A binder for this site on gamma-glutamylcyclotransferase from Alphaproteobacteria faces a mixed chemical problem. Much of the surface is loop, where greasy isoleucine and leucine side chains lie among polar backbone groups, with charged residues nearby. Covering hydrocarbon is generally favorable, but covering a polar group costs energy unless it gets a partner to replace the water it loses.

The target sequence is: MANSTMANSTILYFAYGSNMLLQRLIDRCPSARALGVAVAYCHYISFGLAGRDGSGKAVIIKSQDRDDCVFGVLFELAESELMDLDRFEIKYKRNDKFEVVMDGQNHLTTTYYVPKADIEIGLLPMDWYRDICVAGARQHGLDADYIAELEALIVRQDPDNAGHKYLQNLSIESL

The starting binder is a nanobody: QVQLQESGGGLVQAGGSLRLSCAASGNTSSIKEMGWYRQAPGKEREFVAAINVLGDTAYADSVKGRFTISRDNAKNTVYLQMNSLKPEDTAVYYCASVNERYWGQGTQVTVSS

In silico complex, binder last:
Amino acid sequence: MANSTMANSTILYFAYGSNMLLQRLIDRCPSARALGVAVAYCHYISFGLAGRDGSGKAVIIKSQDRDDCVFGVLFELAESELMDLDRFEIKYKRNDKFEVVMDGQNHLTTTYYVPKADIEIGLLPMDWYRDICVAGARQHGLDADYIAELEALIVRQDPDNAGHKYLQNLSIESL
Amino acid sequence: QVQLQESGGGLVQAGGSLRLSCAASGNTSSIKEMGWYRQAPGKEREFVAAINVLGDTAYADSVKGRFTISRDNAKNTVYLQMNSLKPEDTAVYYCASVNERYWGQGTQVTVSS
């Protein structure tokens, strides 16, 4: 065998919420590189994970409807950074065998989900959270109709406009 | 496209009851969660109750035990049974498809003391 040891390996990470925005993900996982748009078939998005402000965060849910799908971004990142990502996603559970399709090919990926019993209903995402998800979706060129659905989500308005300021700061720093 | 139509609002005395209906039409298979929200004059729209396709429900603390949300899948209709109504329940009540961008036009509920 030419090499009997594997150095630090990479993993495939499927992001479908605010982590689709590369700059946000790199702040947690410096090795992250976008590979492209991927699709999770037979799933839909709920905003059923409560944040500290009572707003909803994105949760991927398996659907009985074969026409349902979730668009997201497939990233490659160092396996050693999974612990850092887990700490960022503390209220989620990790699934390391999550199937997505990119360029017509199946991939087993890591993603984060919430167990069905823990999903809250009736939550609304905050306007800044929705805007970060939209920014990530646009950055990677997700399906235009899907982006329009994200833009049209029913949201709570943040009186401090914190997410708008966050996105403006990214533009000023010009990455 | 989904269209939502509320009905059942009106004027009622405190302690009374009303039943709101929200009929959905169009591409209703895309609707995963329906909710009721309300807005009193000068206040932000607030959550009241929600129900998903699996029949799970949630309620705002201010209405728990008094309001019941239910759905009739055959009619694509969601109901809000409002009992023991209080003057502070006075508001325009909106139904909404939470996973879609659709609101109804609202129905006025007025609870007199």
């Amino acid at each position: 065998m030419a090499n009997s040891t594997m150095a630090n390996s990479t993993i495939l990470y499927f992001a479908y919420g605010s982590n689709m925005l590369l700059q946000r993900l790199i702040d947690r996982c410096p090795s992250a590189r976008a590979l492209g748009v991927a699709v999770a078939y037979c799933h839909y998005i709920s905003f059923g994970l409560a944040g500290r402000d009572g707003s909803g965060k994105a949760v991927i849910i398996k659907s009985q409807d074969r026409d349902d799908c979730v668009f997201g971004v497939l990233f490659e990142l160092a396996e050693s950074e999974l612990m850092d990502l887990d700490r960022f996603e503390i209220k989620y559970k990790r699934n390391d065998k999550f199937e997505v399709v990119m360029d017509g090919q199946n991939h087993l990926t890591t993603t984060y989900y919430v167990p069905k019993a823990d999903i809250e209903i009736g939550l609304l995402p905050m306007d800044w959270y929705r805007d970060i998800c939209v920014a990530g979706a646009r950055q990677h060129g997700l399906d235009a109709d899907y982006i329009a659905e994200l833009e049209a989500l029913i949201v709570r308005q943040d009186p401090d406009n914190a997410g708008h300021k966050y996105l403006q700061n990214l533009s000023i720093e010009s990455l | 496209q989904v269209q939502l139509q509320e009905s059942g609002g009106g004027l009622v005395q405190a302690g009374g009851s009303l039943r709101l209906s929200c009929a959905a039409s169009g591409n209703t298979s895309s609707i995963k969660e329906m909710g009721w929200y309300r807005q009193a004059p000068g206040k932000e729209r607030e959550f009241v109750a929600a129900i998903n396709v699996l029949g799970d429900t949630a309620y705002a603390d201010s209405v728990k035990g008094r309001f019941t949300i239910s759905r009739d899948n055959a009619k694509n209709t969601v109901y809000l049974q409002m009992n023991s109504l209080k003057p502070e329940d006075t508001a325009v009540y909106y139904c909404a498809s939470v996973n879609e961008r659709y609101w109804g036009q609202g129905t006025q509920v007025t609870v007199s003391s």

All structures and outcomes here are computed, and none has been measured. Residues are numbered sequentially along each chain, without an antibody numbering scheme.

At the start, binder Glu33 in CDR1 and Ala50, Asn52 and Ala58 in CDR2 gather around target Ile121. Binder Lys32 forms a salt bridge with target Asp68, while the binder's CDR3 and framework reach target Ala152, Ile154 and Leu124. Every substitution is made in the binder, on the running best, and is judged against it.

Step 1 combines Ala50Phe in CDR2 with Ser97Gly in CDR3. The alanine rests against target Ile121, and the serine grazes target Ile154. The predicted interaction between the target and this variant suffers badly. No reliable pose emerges, so there are no new contacts to read. A phenyl ring may not fit where a methyl group sat, or glycine may loosen CDR3, but the pair cannot separate these explanations.

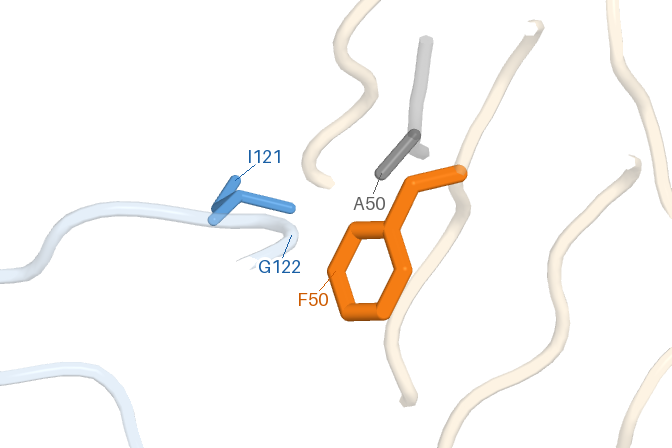
Ala50Phe is shown with the old side chain in gray, the new one in orange, and target Ile121 and Gly122 in blue. These views use one predicted model apiece and draw its polar contacts as dashes; the text counts only contacts that most of the models share.

Step 2 makes two CDR2 substitutions, Asn52Phe and Thr57Tyr. The asparagine lies against target Ile121, which the threonine only brushes. This variant is predicted to lose much of its affinity for the target, and the starting design remains the running best. Again the binder cannot be placed with confidence. Crowding near target Ile121 is plausible, though either ring could be responsible.

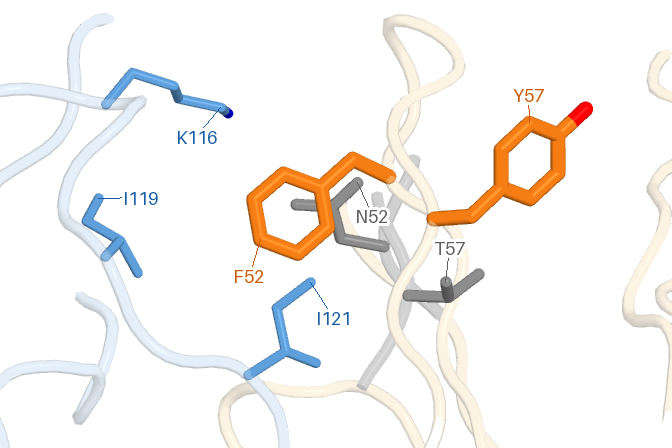
Asn52Phe and Thr57Tyr are shown with target Lys116, Ile119 and Ile121.

Step 3 changes CDR3 with Glu100Ala and Arg101Pro. The glutamate has no lasting contact with the target, and the arginine leans on target Ala152. After these substitutions, the modelled binder holds on to the target far more tightly than the running best does, and both are carried forward. The new residues make only light contact, Ala100 with target Ile154 and Pro101 with target Ala152 and Ile154. However, binder Val98 now meets target Phe47, and binder Trp103 meets target Leu124. Proline restricts the backbone, so the gain may come from a loop shape that presents its neighbors better.

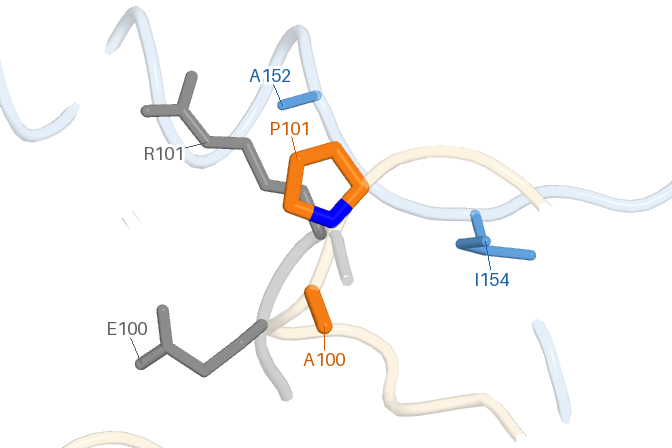
Arg101Pro and Glu100Ala are shown with target Ala152 and Ile154.

Step 4 is Asp56Leu, at a CDR2 residue that sits against target Ile121. Predicted binding goes down, and the substitution is set aside. Leucine still touches that isoleucine, but binder Tyr37 loses a hydrogen bond to the backbone of target Gly122. Binder Ala50 and Val98 also part from target Ile121 and Phe47, respectively. A sensible local match seems to disturb the wider fit.

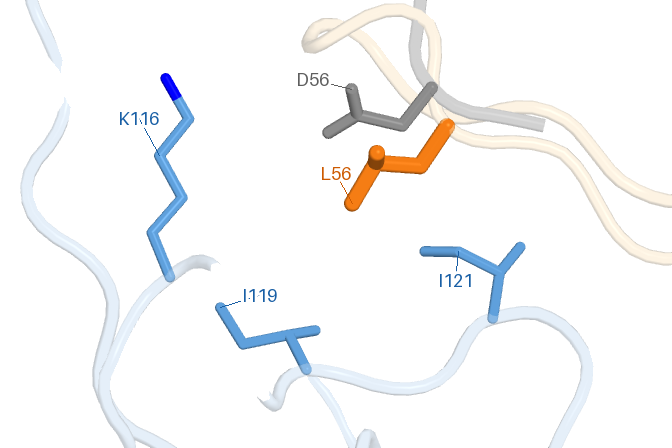
Asp56Leu is shown with target Lys116, Ile119 and Ile121.

Step 5, Thr57Val, swaps a hydroxyl for a methyl group on a CDR2 residue that only skims target Ile121. The computed interaction with the target is essentially unaffected, and threonine stays. Valine makes no persistent contact, which suggests that the hydroxyl matters little to the interface.

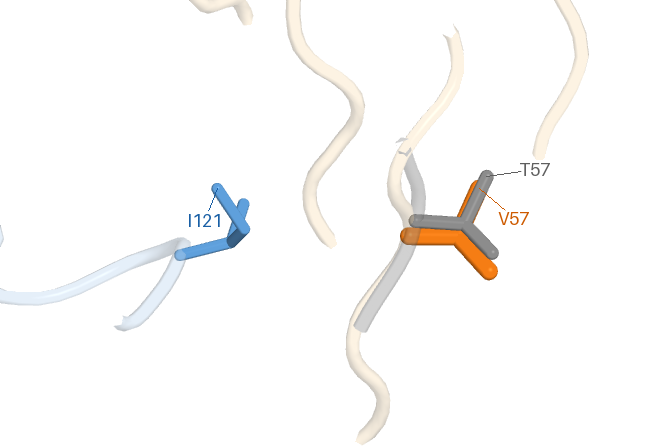
Thr57Val is shown with target Ile121.

Step 6 pairs Ala50Tyr with Leu54Gln in CDR2. The alanine contacts target Ile121, while the leucine lightly touches target Gln64 and Lys116. The variant is expected to lose a great deal of affinity and is dropped. It has no dependable pose. Both variants with a ring at binder position 50 fare poorly, hinting at limited room, although each carries a second substitution.

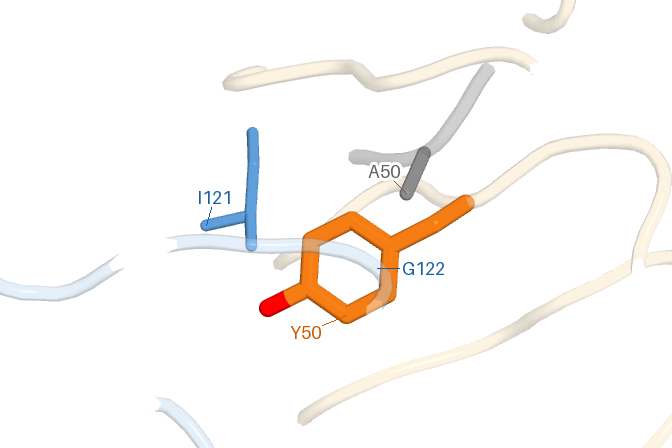
Ala50Tyr is shown with target Ile121 and Gly122.

Step 7, Asn52Gln, lengthens a CDR2 side chain that lies on target Ile121 by one methylene group. After this substitution, the binder is predicted to hold on far more loosely than the running best does, so asparagine stays. Glutamine keeps the isoleucine contact, and binder Pro101 gains one with target Glu149. Yet binder Ala50, Val98 and Trp103 lose their respective contacts with target Ile121, Phe47 and Leu124. With the amide preserved, length is the likely problem, which would also fit the phenylalanine of step 2.

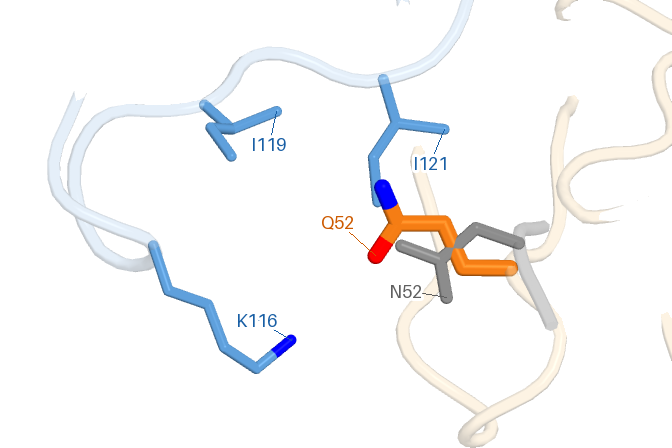
Asn52Gln is shown with target Lys116, Ile119 and Ile121.

Step 8, Pro101Arg, restores the original CDR3 residue while keeping Ala100. The proline makes only glancing contact with target Ala152 and Ile154. Computed binding goes down sharply, and proline is retained. Arginine forms a salt bridge with target Glu149, but the contacts that binder Val98 and Trp103 gained in step 3 disappear. This isolates proline's contribution, and suggests that shaping the loop is worth more here than an ion pair.

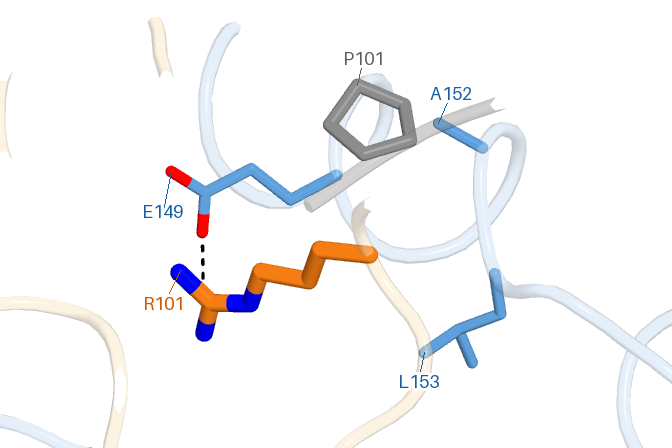
Pro101Arg is shown with target Glu149, Ala152 and Leu153, with the old binder laid onto the new pose.

Step 9 is Ala96Tyr, at the base of CDR3, where the alanine just reaches target Ile154. The predicted interaction between the target and this variant benefits, making it the running best. Tyrosine settles against target Leu124, although binder Ala50 loses its contact with target Ile121. The ring probably covers hydrophobic surface that a methyl group could not reach.

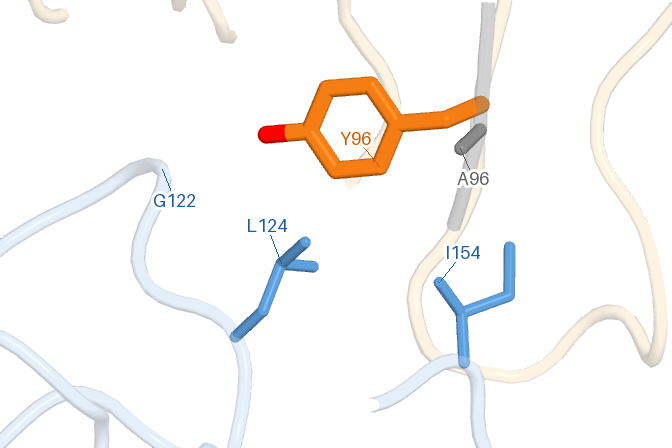
Ala96Tyr is shown with target Gly122, Leu124 and Ile154.

Step 10 exchanges two CDR2 side chains through Leu54Asp and Asp56Leu. The old leucine brushes target Tyr44 and Lys116, and the old aspartate rests on target Ile121. The variant is predicted to gain affinity, and both substitutions are kept. Asp54 forms a hydrogen bond with target Tyr44 and lies against target Lys116, making a salt bridge. Leu56 contacts target Lys116 and Ile121, and binder Val53 gains contact with target Tyr44.

Lysine has a charged tip on a hydrocarbon stem, so an acid and a leucine may suit its two parts. Asp56Leu alone was unfavorable in step 4, so its value may depend on its neighbors. Leu54Asp is not tested alone, and the credit belongs to the pair.

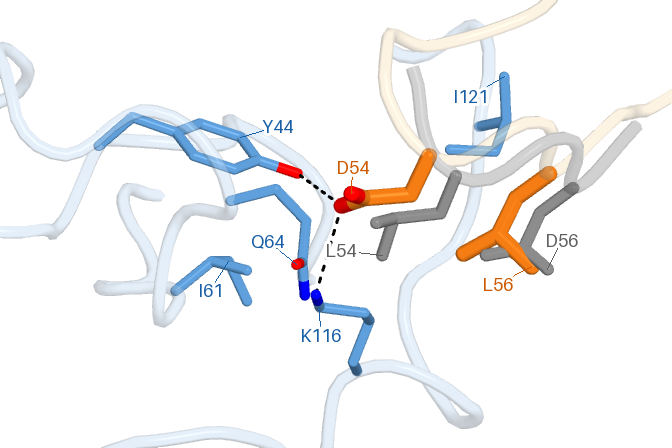
Leu54Asp and Asp56Leu are shown with target Tyr44, Ile61, Gln64, Lys116 and Ile121.

Step 11, Asp54Tyr, replaces the aspartate that engages target Tyr44 and Lys116. After it, the modelled binder holds on more loosely than the running best does. Tyrosine still touches the lysine and finds a hydrogen bond to the backbone of target Lys62, but the salt bridge and the bond to target Tyr44 are gone. Binder Val53 also leaves target Tyr44 and binder Leu56 leaves target Lys116, while binder Ala50 regains target Ile121. The new contacts apparently cannot replace those organized around the small acid.

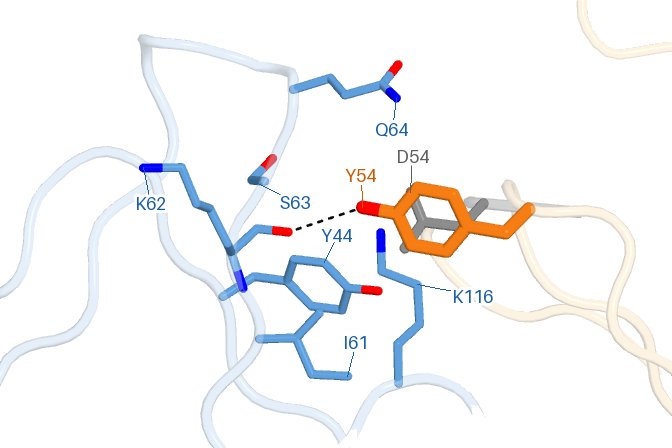
Asp54Tyr is shown with target Tyr44, Ile61, Lys62, Ser63, Gln64 and Lys116.

Step 12 combines Asp54Tyr with Tyr102Trp in CDR3. The aspartate pairs with target Tyr44 and Lys116, and the old tyrosine grazes target Ile154. Predicted binding goes down. Trp102 makes no closer contact than its predecessor, and Tyr54 merely rests on target Lys116. The neighboring contacts shift as in step 11, and binder Leu56 loses target Ile121 too. The larger CDR3 ring seems unable to offset the missing aspartate.

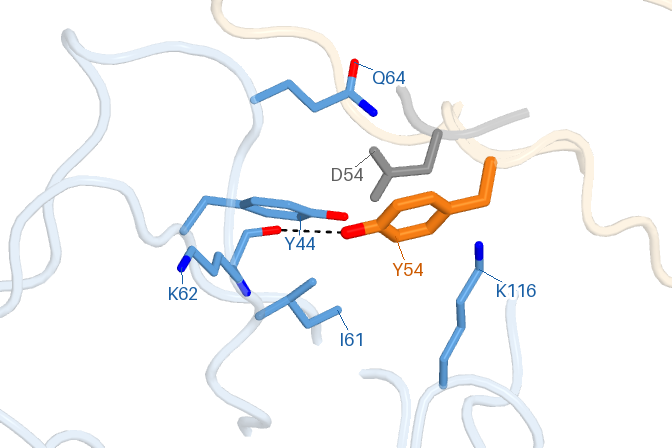
Asp54Tyr is shown with target Tyr44, Ile61, Lys62, Gln64 and Lys116.

Step 13 joins Asp54Tyr to Pro101Thr, replacing the same aspartate and a proline that now sits against target Ala152. The computed interaction with the target suffers, leaving the running best unchanged. The CDR2 contacts change as in step 11. Thr101 only skims target Ala152 and Ile154, and binder Val98 loses a backbone-to-backbone hydrogen bond with target Ile154. A more flexible CDR3 could explain that loss, but threonine's share in the outcome is uncertain.

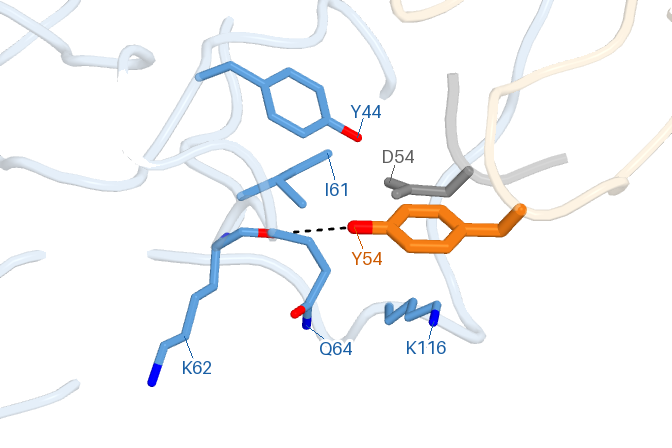
Asp54Tyr is shown among target Tyr44, Ile61, Lys62, Gln64 and Lys116.

Step 14, Ala58Gly, removes a CDR2 methyl group that rests on target Ile121. The variant is expected to gain affinity and becomes the running best. Glycine keeps only faint contact with the isoleucine, so the contacts do not explain the gain. Relief of crowding or greater backbone freedom might.

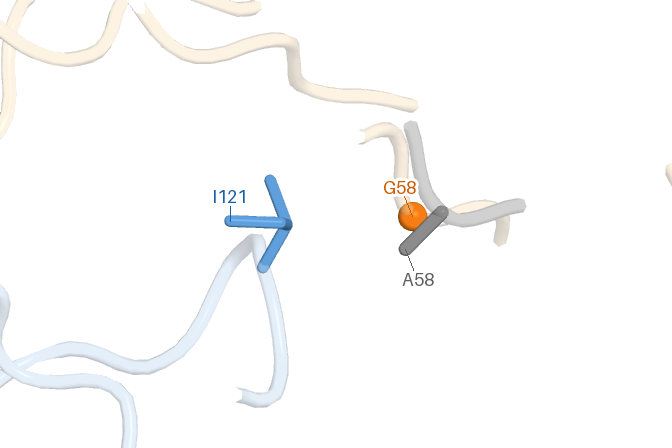
Ala58Gly is shown with target Ile121.

Step 15, Gly58Met, puts a long side chain where glycine scarcely reaches target Ile121. After it, the binder is predicted to hold on far more loosely than the running best does. Methionine contacts target Glu120 and Ile121, binder Tyr37 bonds to the backbone of target Gly122, and binder Ala50 meets target Ile121 again. However, binder Leu56 comes away from target Lys116 and Ile119. Bulk here may displace CDR2, consistent with the preference for glycine over both alanine and methionine.

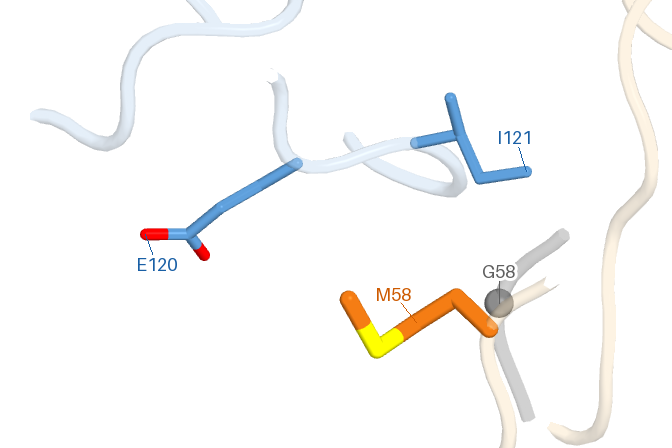
Gly58Met is shown with target Glu120 and Ile121.

The best design overall comes from step 14 and is predicted to bind far better than the start, with a confidently modelled interface. It carries Leu54Asp, Asp56Leu, Ala58Gly, Ala96Tyr, Glu100Ala and Arg101Pro.

Its sequence is: QVQLQESGGGLVQAGGSLRLSCAASGNTSSIKEMGWYRQAPGKEREFVAAINVDGLTGYADSVKGRFTISRDNAKNTVYLQMNSLKPEDTAVYYCYSVNAPYWGQGTQVTVSS

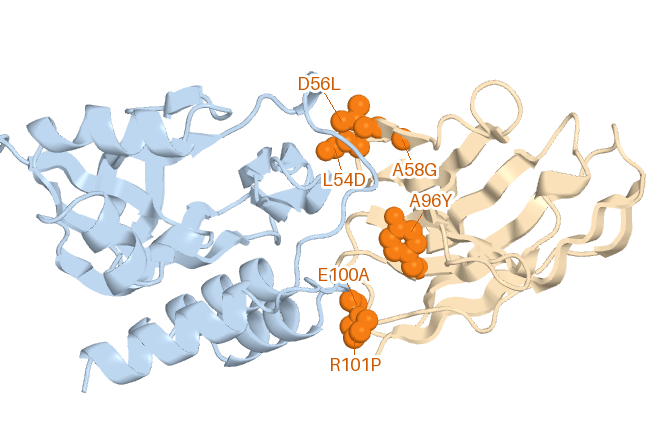
The final complex is shown with the target in pale blue, the binder in pale orange, and the side chains that differ from the start as orange spheres.

The predictions favor a compact fit around target Ile121, with Asn52 and Gly58 in the binder and probably a small residue at position 50. Beside these, they favor binder Asp54 and Leu56 together, the acid meeting target Tyr44 and Lys116 and the leucine covering target Lys116, Ile119 and Ile121. In CDR3, they favor an aromatic Tyr96 against target Leu124 and Ile154, and Pro101, probably for loop shape. Binder Lys32, Glu33, Tyr37, Phe47, Val98 and Trp103 also carry the modelled interface, though none is varied.

The predictions argue against added bulk at binder positions 52 and 58, tyrosine in place of Asp54, and trading Pro101 for a salt bridge. On this target, a new contact should always be weighed against those it costs elsewhere.